# Reading a nanobody interface on a UPF0102 protein

The target is the UPF0102 protein GCM10007392_12140 from Saccharospirillum, and the binder is a 119-residue nanobody (VHH).

Target sequence: MVWRPTKGQAAETLAEQWCVQQGWSPITRNFRVKGGEIDLICLDDNTLVFIEVRQRRSERYGGAGASITAAKQRKLIIAAQQFLQGHREHASRPARFDVITLGRDDDLNWIKSAFTAG

Starting nanobody: QVQLQESGGGLVQAGGSLRLSCAASGSVFEIQLMGWYRQAPGKEREFVAAIFSDGGTEYRDSVKGRFTISRDNAKNTVYLQMNSLKPEDTAVYYCAAIVFSGGGFYNYWGQGTQVTVSS

The predicted pose of the binder on its target:
């Protein structure tokens, strides 16, 4: 074995592998614009899925995956909108924001549609 | 199910000002973001400014300090006050809205209004 991912790379790799197991198609990792970044972008059938990948620091506090600040949400929304502007093949797809949280022993928790108006 | 109508575009001299308006109709209570993009000929459409339902704003760096986005919630209208206009601000300006509904998010666009800044 010649290559080993870093901790951040390992989490995103595990999250991407999980997405593939669900039948989703990975599109890109670490999509960056000024002021924002989307960790993982996948296609779930016709739906574009923007994914925030988080690692729990402690399960005693409920983990980081349950909460994304309003400022972070705004930046993610603008980044997603800019992705759609730059990728015509996806521009008319419905889309959502999901969170994947990795805990101890690669325990994975998926929160579908983690921030919405309702 | 959201319709957007822009107004206020036109011809203005460099250094001048314009105010764009975008009125939203339809399912307006679910709008999370309204904002502006612009597209110059031969270029990709680029982000200009946005205002969120919580009052937060975001701006493209090149317009920060010159442009101000604001919202009148009673009229479901956003405004883009554009001051100190430069020829490079010449573009078609498009209103955009994001709606979160039923676990998804949806992006709506207006038809655009021309802004031309002469030197």
């Amino acid at each position: 074995m010649v290559w080993r991912p870093t901790k951040g790379q390992a989490a995103e790799t595990l999250a991407e592998q999980w997405c593939v197991q669900q039948g989703w198609s990975p599109i890109t990792r670490n999509f960056r614009v000024k002021g924002g970044e989307i960790d993982l972008i996948c296609l779930d059938d016709n739906t574009l899925v923007f994914i925030e990948v988080r690692q729990r620091r402690s399960e005693r506090y409920g983990g980081a995956g349950a909460s994304i600040t309003a400022a972070k949400q705004r930046k993610l929304i603008i980044a997603a909108q800019q992705f759609l502007q730059g990728h015509r093949e996806h521009a008319s797809r419905p889309a959502r924001f999901d969170v994947i949280t990795l805990g101890r022993d690669d325990d994975l928790n998926w929160i579908k549609s983690a921030f919405t108006a309702g | 199910q959201v319709q957007l109508q822009e107004s206020g575009g036109g011809l203005v001299q460099a250094g001048g000002s314009l105010r764009l308006s975008c009125a939203a109709s339809g399912s307006v209570f679910e709008i999370q973001l309204m904002g502006w993009y612009r597209q110059a000929p031969g270029k990709e459409r680029e982000f200009v400014a946005a205002i969120f339902s919580d009052g937060g704003t975001e701006y493209r760096d090149s317009v920060k300090g010159r442009f101000t986005i604001s919202r009148d919630n009673a009229k479901n209208t956003v405004y883009l006050q554009m001051n100190s206009l430069k020829p490079e601000d010449t573009a078609v300006y498009y209103c955009a809205a994001i709606v979160f509904s039923g676990g998804g998010f949806y992006n709506y666009w207006g038809q655009g209004t021309q802004v031309t800044v002469s030197s």

The site on the target includes a helical face from Arg74 to Gln85, a strand carrying Ala95 to Phe97, and loop residues such as Lys34, Pro94 and Phe115 to Ala117. Numbering is sequential along each chain and follows no antibody scheme.

All structures and binding outcomes here are computed rather than measured. Each mutant is made from, and compared with, the working design, meaning the best nanobody so far. Residues belong to the nanobody unless identified as the target's.

## Mutant 1

Does methionine in place of Asp54 raise or lower affinity?

It lowers predicted affinity sharply, and the starting design stays. Asp54 in CDR2 forms a salt bridge with target Arg74, which uncharged methionine cannot make. That is the likely cost, though the mutant cannot be placed reliably on the target.

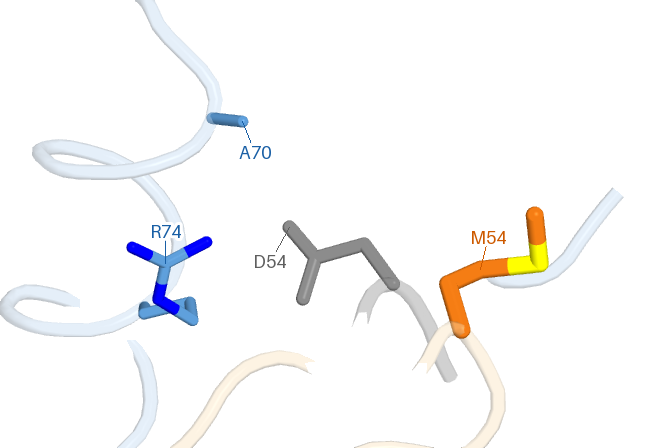
Methionine in place of Asp54 near target Ala70 and Arg74, with the old side chain gray, the new one orange and target residues blue. Only one of the repeated predictions is pictured each time, with dashes for its possible hydrogen bonds; the text goes by what most predictions agree on, which may be fewer bonds.

## Mutant 2

With tyrosine in place of Leu33, leucine in place of Phe52 and methionine in place of Phe100, is binding better or worse?

It is predicted to be worse, and the edits are dropped. Leu33 and Phe52 both rest against target Ile78, while Phe100 spans target Ile77, Phe97 and Phe115 to Ala117. Reshaping these hydrophobic contacts may spoil the fit, but the new arrangement is uncertain and no single edit can be blamed.

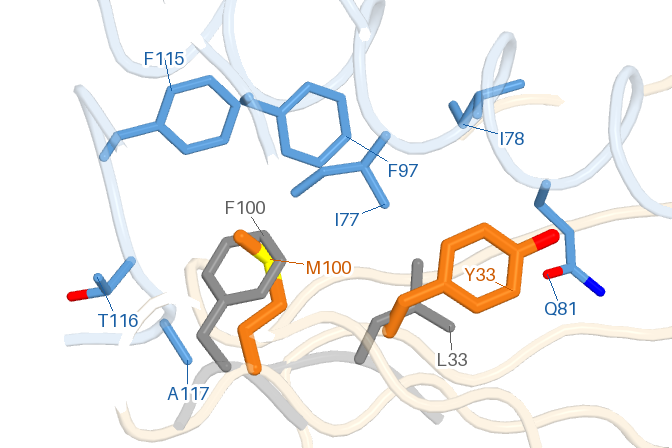
Methionine in place of Phe100 and tyrosine in place of Leu33, with target Ile77, Ile78, Phe97 and Phe115.

## Mutant 3

What is the impact of asparagine in place of Phe52, threonine in place of Gly103 and tryptophan in place of Phe105?

The predicted impact is negative, so none is kept. Phe52 covers target Arg74, Ile77 and Ile78, the Gly103 backbone hydrogen-bonds to target Ser113, and Phe105 lies against the target strand. Any of these could be disturbed, and there is no dependable model to show which.

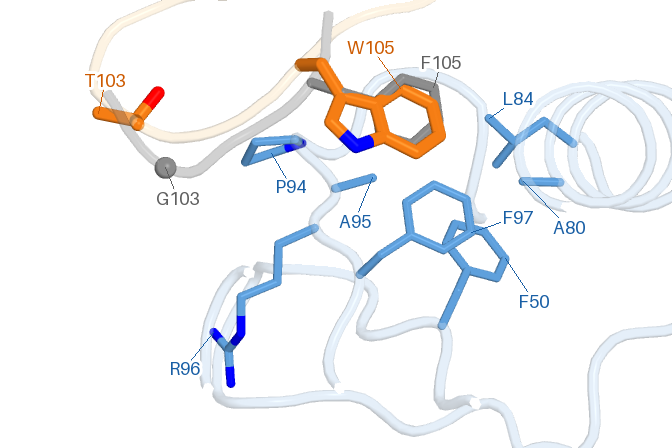
Tryptophan in place of Phe105 and threonine in place of Gly103, with target Phe50, Leu84, Ala95 and Phe97.

## Mutant 4

What would happen with arginine in place of Glu30?

Binding is predicted to improve, and this becomes the working design. Glu30 in CDR1 only grazes target Ala117, and arginine finds no lasting partner in this model. Elsewhere, Ile98 gains target Ile77 and the Gly103 backbone bonds to target Thr116, while Gln32 and Phe100 lose target Ala117. The charge reversal may help indirectly, but the contacts give no clear reason.

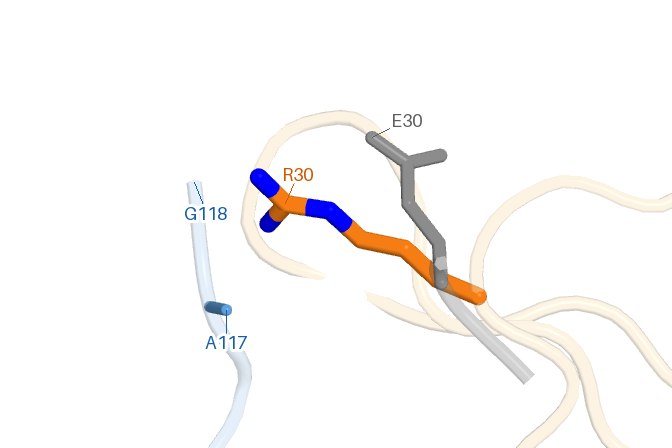
Arginine in place of Glu30, with target Ala117 and Gly118.

## Mutant 5

Does isoleucine in place of Gln32 damage binding?

No, predicted binding holds about steady, and the edit is not adopted. Gln32 has no stable contact at this stage, whereas isoleucine reaches target Ala117. Losses may offset that gain: Ile98 and Phe100 leave target Ile77, and Gly103 loses its bond to target Ser113.

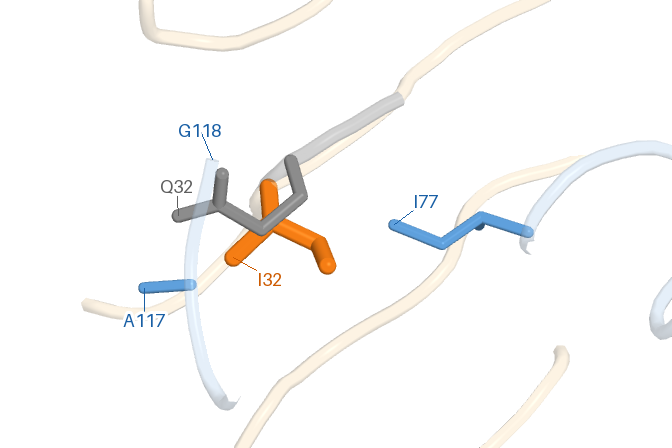
Isoleucine in place of Gln32, with target Ile77, Ala117 and Gly118.

## Mutant 6

With Arg30 now present, does methionine in place of Asp54 gain or lose affinity?

It loses predicted affinity, so Asp54 stays. The salt bridge to target Arg74 disappears and methionine makes no steady contact, although Phe100 regains target Ala117. A loss in two backgrounds suggests that the charge pair matters.

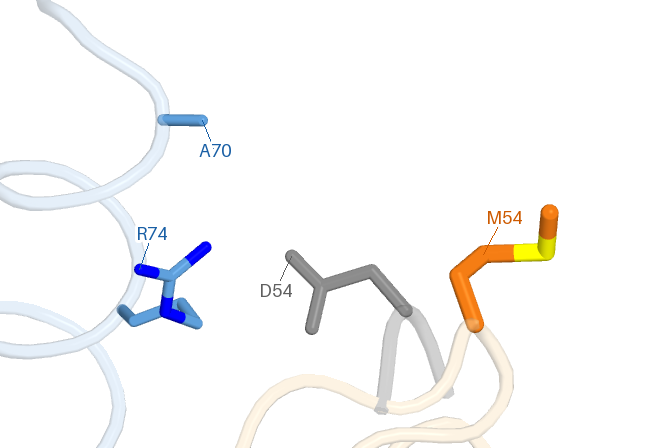
Methionine in place of Asp54, with target Ala70 and Arg74.

## Mutant 7

Would a nanobody with serine in place of Phe105 bind better or worse?

Far worse, by prediction, and Phe105 is retained. This CDR3 residue nestles among target Phe50, Ala95, Arg96 and Phe97, and pairs backbone to backbone with target Ala95. Small, polar serine probably cannot replace the ring's packing, though the mutant's position on the target is unresolved.

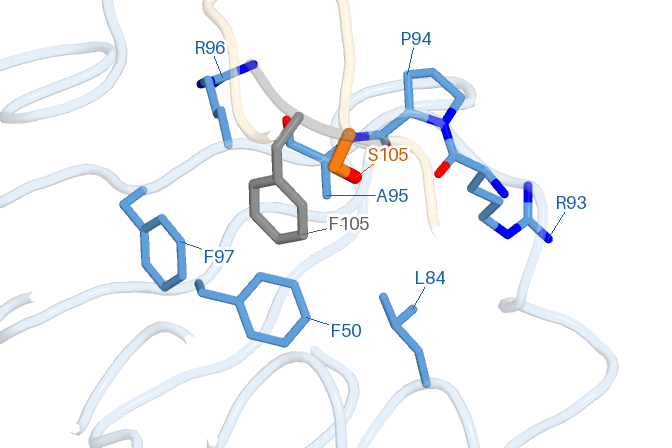
Serine in place of Phe105, laid onto the earlier design's pose, with target Phe50, Ala95, Arg96 and Phe97.

## Mutant 8

How do threonine in place of Gly102, glutamine in place of Gly103 and leucine in place of Gly104 affect binding?

The computed effect is positive, and all three enter the working design. Thr102 brushes target Thr116, where glycine has no steady contact. Gln103 keeps the backbone bond to target Ser113 and adds packing there, but loses the bond to target Thr116. Leu104, like its predecessor, makes only glancing contacts, and Phe100 regains target Ala117. Replacing flexible glycines may steady CDR3, but the credit belongs to the group.

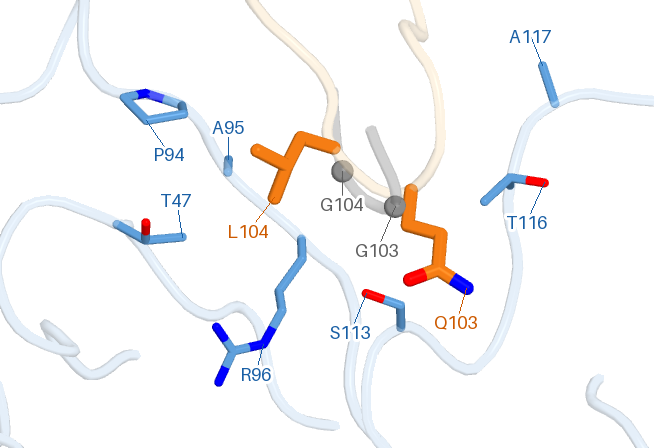
Glutamine in place of Gly103 and leucine in place of Gly104, with target Pro94, Arg96, Ser113 and Thr116.

## Mutant 9

If CDR3 carried valine in place of Ile98, what would happen?

Binding is expected to weaken, so the edit is discarded. Valine still meets target Ile77 and Gln81, but is one carbon smaller and probably fills the space less well. Nearby, Asn107 loses target Leu84, and Phe105 trades target Arg96 for that leucine.

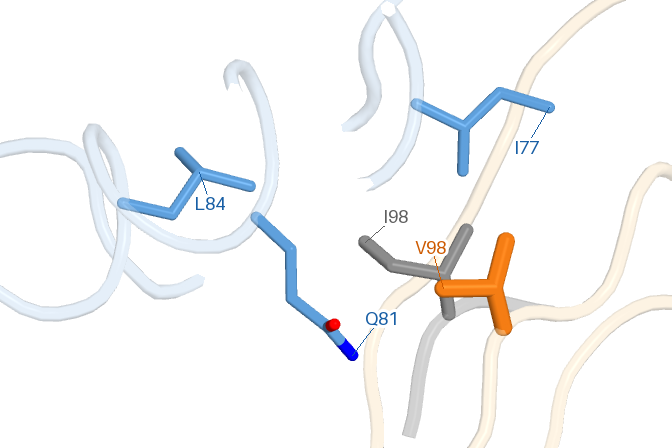
Valine in place of Ile98, with target Ile77, Gln81 and Leu84.

## Mutant 10

Does histidine in place of Phe100 harm binding?

Yes, predicted binding suffers, and Phe100 remains. Phenylalanine contacts target Ile77, Thr116 and Ala117, of which histidine keeps only Thr116. Ile98 also loses target Ile77. A smaller, more polar ring seems less suited to this largely nonpolar patch.

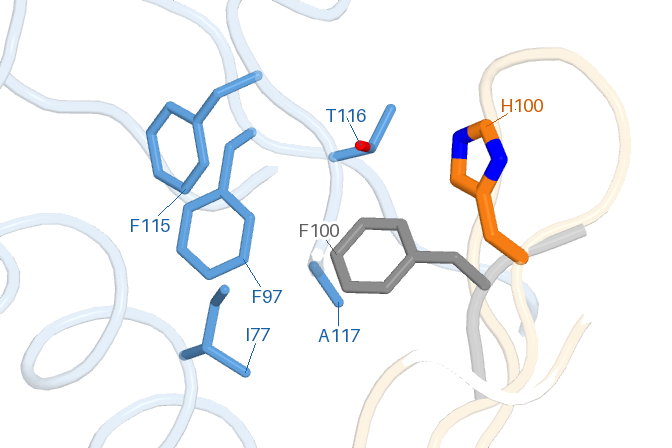
Histidine in place of Phe100, with target Ile77, Phe97, Thr116 and Ala117.

## Mutant 11

Does glycine in place of Thr102 raise or lower affinity?

Neither: predicted affinity is about the same, and Thr102 stays. Both residues merely skim target Thr116. This suggests that the gain in mutant 8 comes mainly from position 103, position 104 or both.

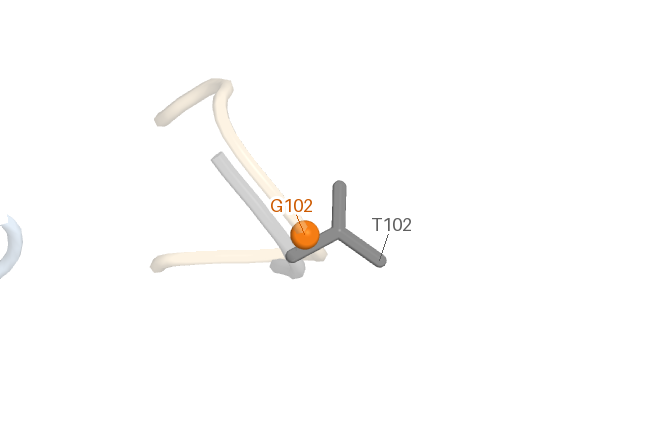
Glycine in place of Thr102, with no target residue close enough to draw.

## Mutant 12

Is binding better or worse with histidine in place of Gln32, glycine in place of Glu58 and leucine in place of Tyr106?

Modelled binding is much worse, and the set is rejected. Position 32, which by now contacts target Ala117, keeps that partner, and position 106 keeps target Pro94. Gly58 loses the glutamate's packing against target Ile78. That makes it a suspect, but the edits are not tested separately.

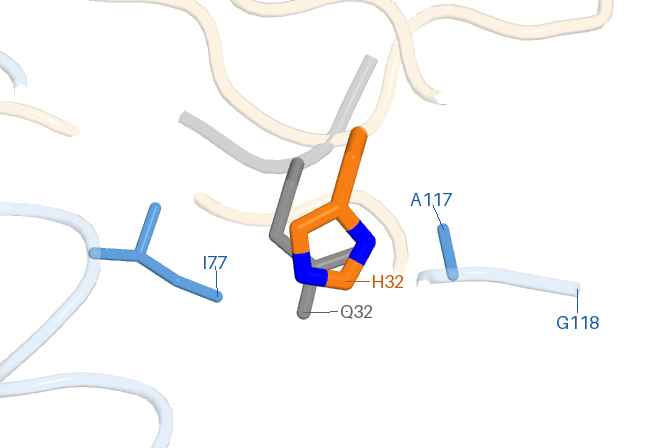
Histidine in place of Gln32, with target Ile77, Ala117 and Gly118.

## Mutant 13

What impact does threonine in place of Leu104 have?

The predicted impact is negligible, and Leu104 is kept. Leucine lightly touches target Thr47 and Pro94 to Arg96. Threonine sits more firmly against target Pro94 and Ala95, and Tyr106 gains target Arg93, so added contacts need not mean a better design.

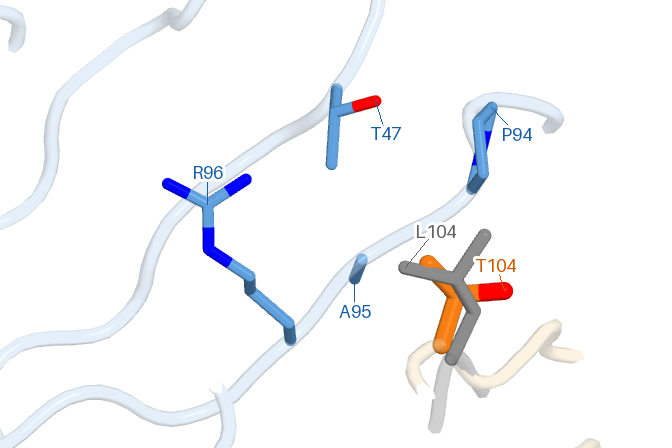
Threonine in place of Leu104, with target Thr47, Pro94, Ala95 and Arg96.

## Mutant 14

What would phenylalanine in place of Ile98 do to binding?

Binding is predicted to improve, and the edit joins the working design. Isoleucine contacts target Ile77 and Gln81, whereas the ring reaches target Ile77, Ala80, Leu84 and Phe97. Filling this hydrophobic space between helix and strand apparently outweighs losses elsewhere, including the Gln103 bond to target Ser113.

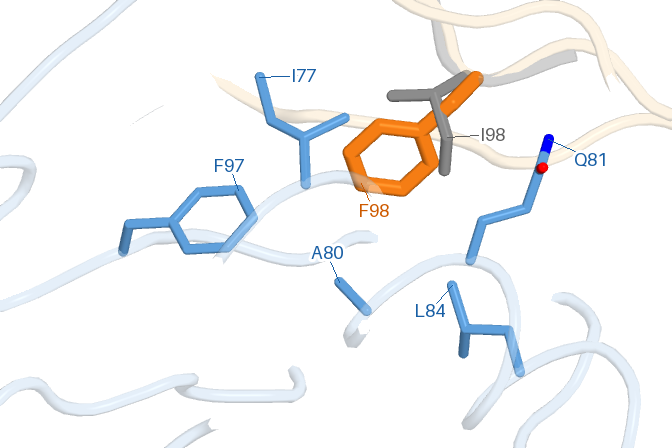
Phenylalanine in place of Ile98, with target Ile77, Ala80, Gln81, Leu84 and Phe97.

## Mutant 15

Does serine in place of Phe98 damage binding?

Yes, predicted binding suffers severely, so Phe98 stays. Serine holds none of the ring's contacts, the nanobody shifts, and Phe52 loses target Ile78. Together with the valine result, this points to a need for hydrophobic bulk here.

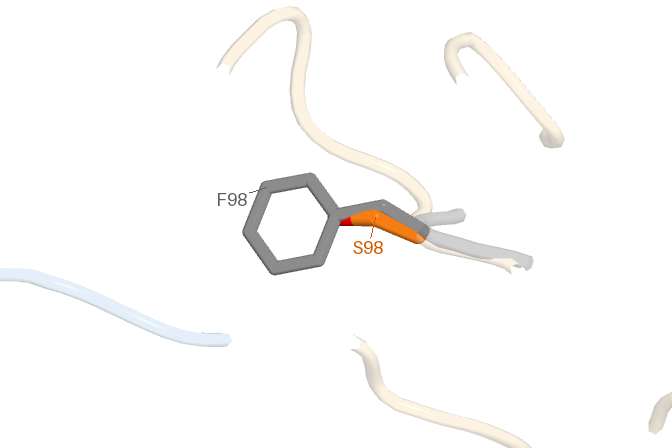
Serine in place of Phe98, with the old binder laid onto the new pose and no target residue close enough to draw.

## Mutant 16

Is affinity gained or lost with alanine in place of Tyr59?

Neither, as computed affinity hardly changes, and the working design stands. Both side chains only graze target Lys34, so this CDR2 ring appears to contribute little to the interface.

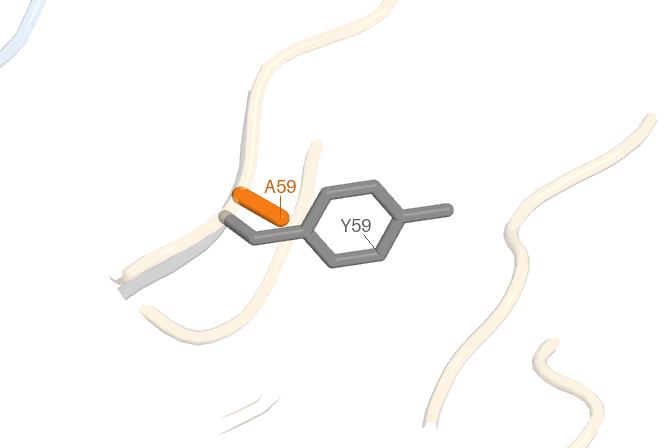
Alanine in place of Tyr59, with no target residue near enough to show.

## Mutant 17

Would a nanobody with valine in place of Leu33 hold the target more or less tightly than the working design?

It is predicted to bind less tightly, and Leu33 is retained. Leucine presses against target Ile77, Ile78 and Gln81, while the shorter valine scarcely reaches that helix. In addition, Asp61 loses its salt bridge with target Lys34, and positively charged Arg60 comes close to that lysine. Both poorer packing and repulsion may contribute.

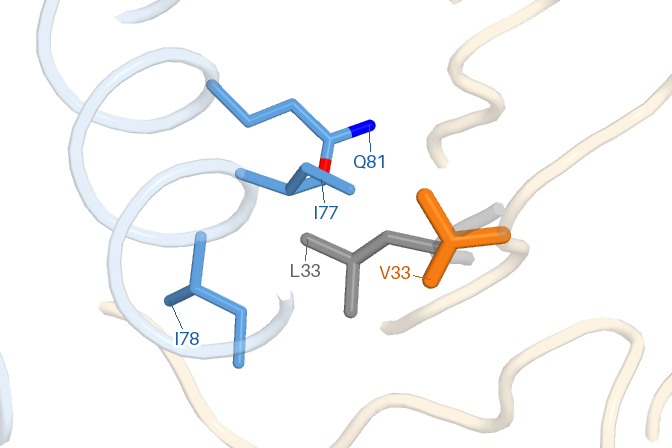
Valine in place of Leu33, with target Ile77, Ile78 and Gln81.

## Mutant 18

How does leucine in place of Phe105 affect binding?

The predicted effect is strongly negative, and the edit is dropped. Leucine keeps the backbone bond to target Ala95 and contact with target Phe97, but loses packing against target Ala95, Phe115 and Thr116. CDR1 also sheds contacts. Hydrophobicity alone seems insufficient without the broad, flat ring.

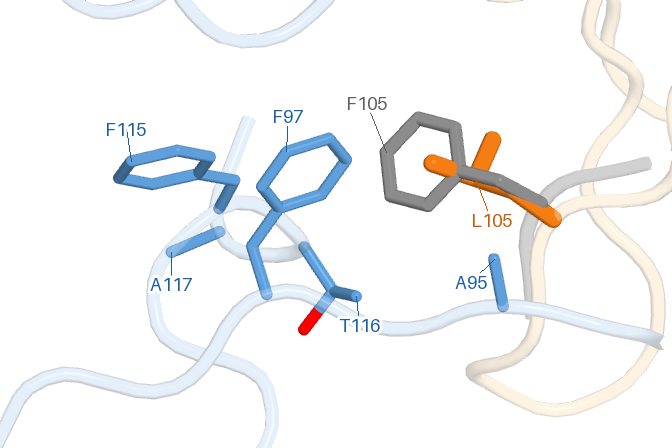
Leucine in place of Phe105, with target Ala95, Phe97, Phe115 and Thr116.

## What the predictions favor

The best design overall is mutant 14, predicted to bind far better than the start, with a confidently modelled interface. It carries Arg30, Phe98, Thr102, Gln103 and Leu104.

Final nanobody: QVQLQESGGGLVQAGGSLRLSCAASGSVFRIQLMGWYRQAPGKEREFVAAIFSDGGTEYRDSVKGRFTISRDNAKNTVYLQMNSLKPEDTAVYYCAAFVFSTQLFYNYWGQGTQVTVSS

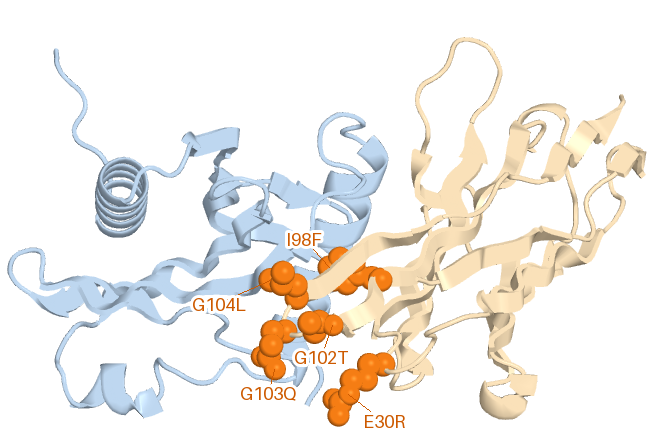
The whole final complex, with the target pale blue, the binder pale orange and side chains that differ from the start as orange spheres.

The predictions favor an aromatic CDR3: Phe98 between the target's helix and strand, Phe105 against target Ala95, Phe97 and Phe115, and Phe100 beside target Thr116 and Ala117. Around this core, they favor leucine's reach at 33 and an acidic side chain at 54, facing target Arg74. Arginine is preferred to glutamate at 30 and touches target Ala117 in the final model.

That model also places Phe47 and Phe52 against target Ile78, hydrogen-bonds Tyr37 and Asn107 to target Gln81, and pairs Asp61 with target Lys34, though none of these is edited alone. Positions 32, 59, 102 and 104 tolerate the single edits tried.

The predictions argue against smaller or more polar side chains at 98, 100 and 105, a shorter one at 33, loss of the charge at 54, and an all-glycine stretch from 102 to 104.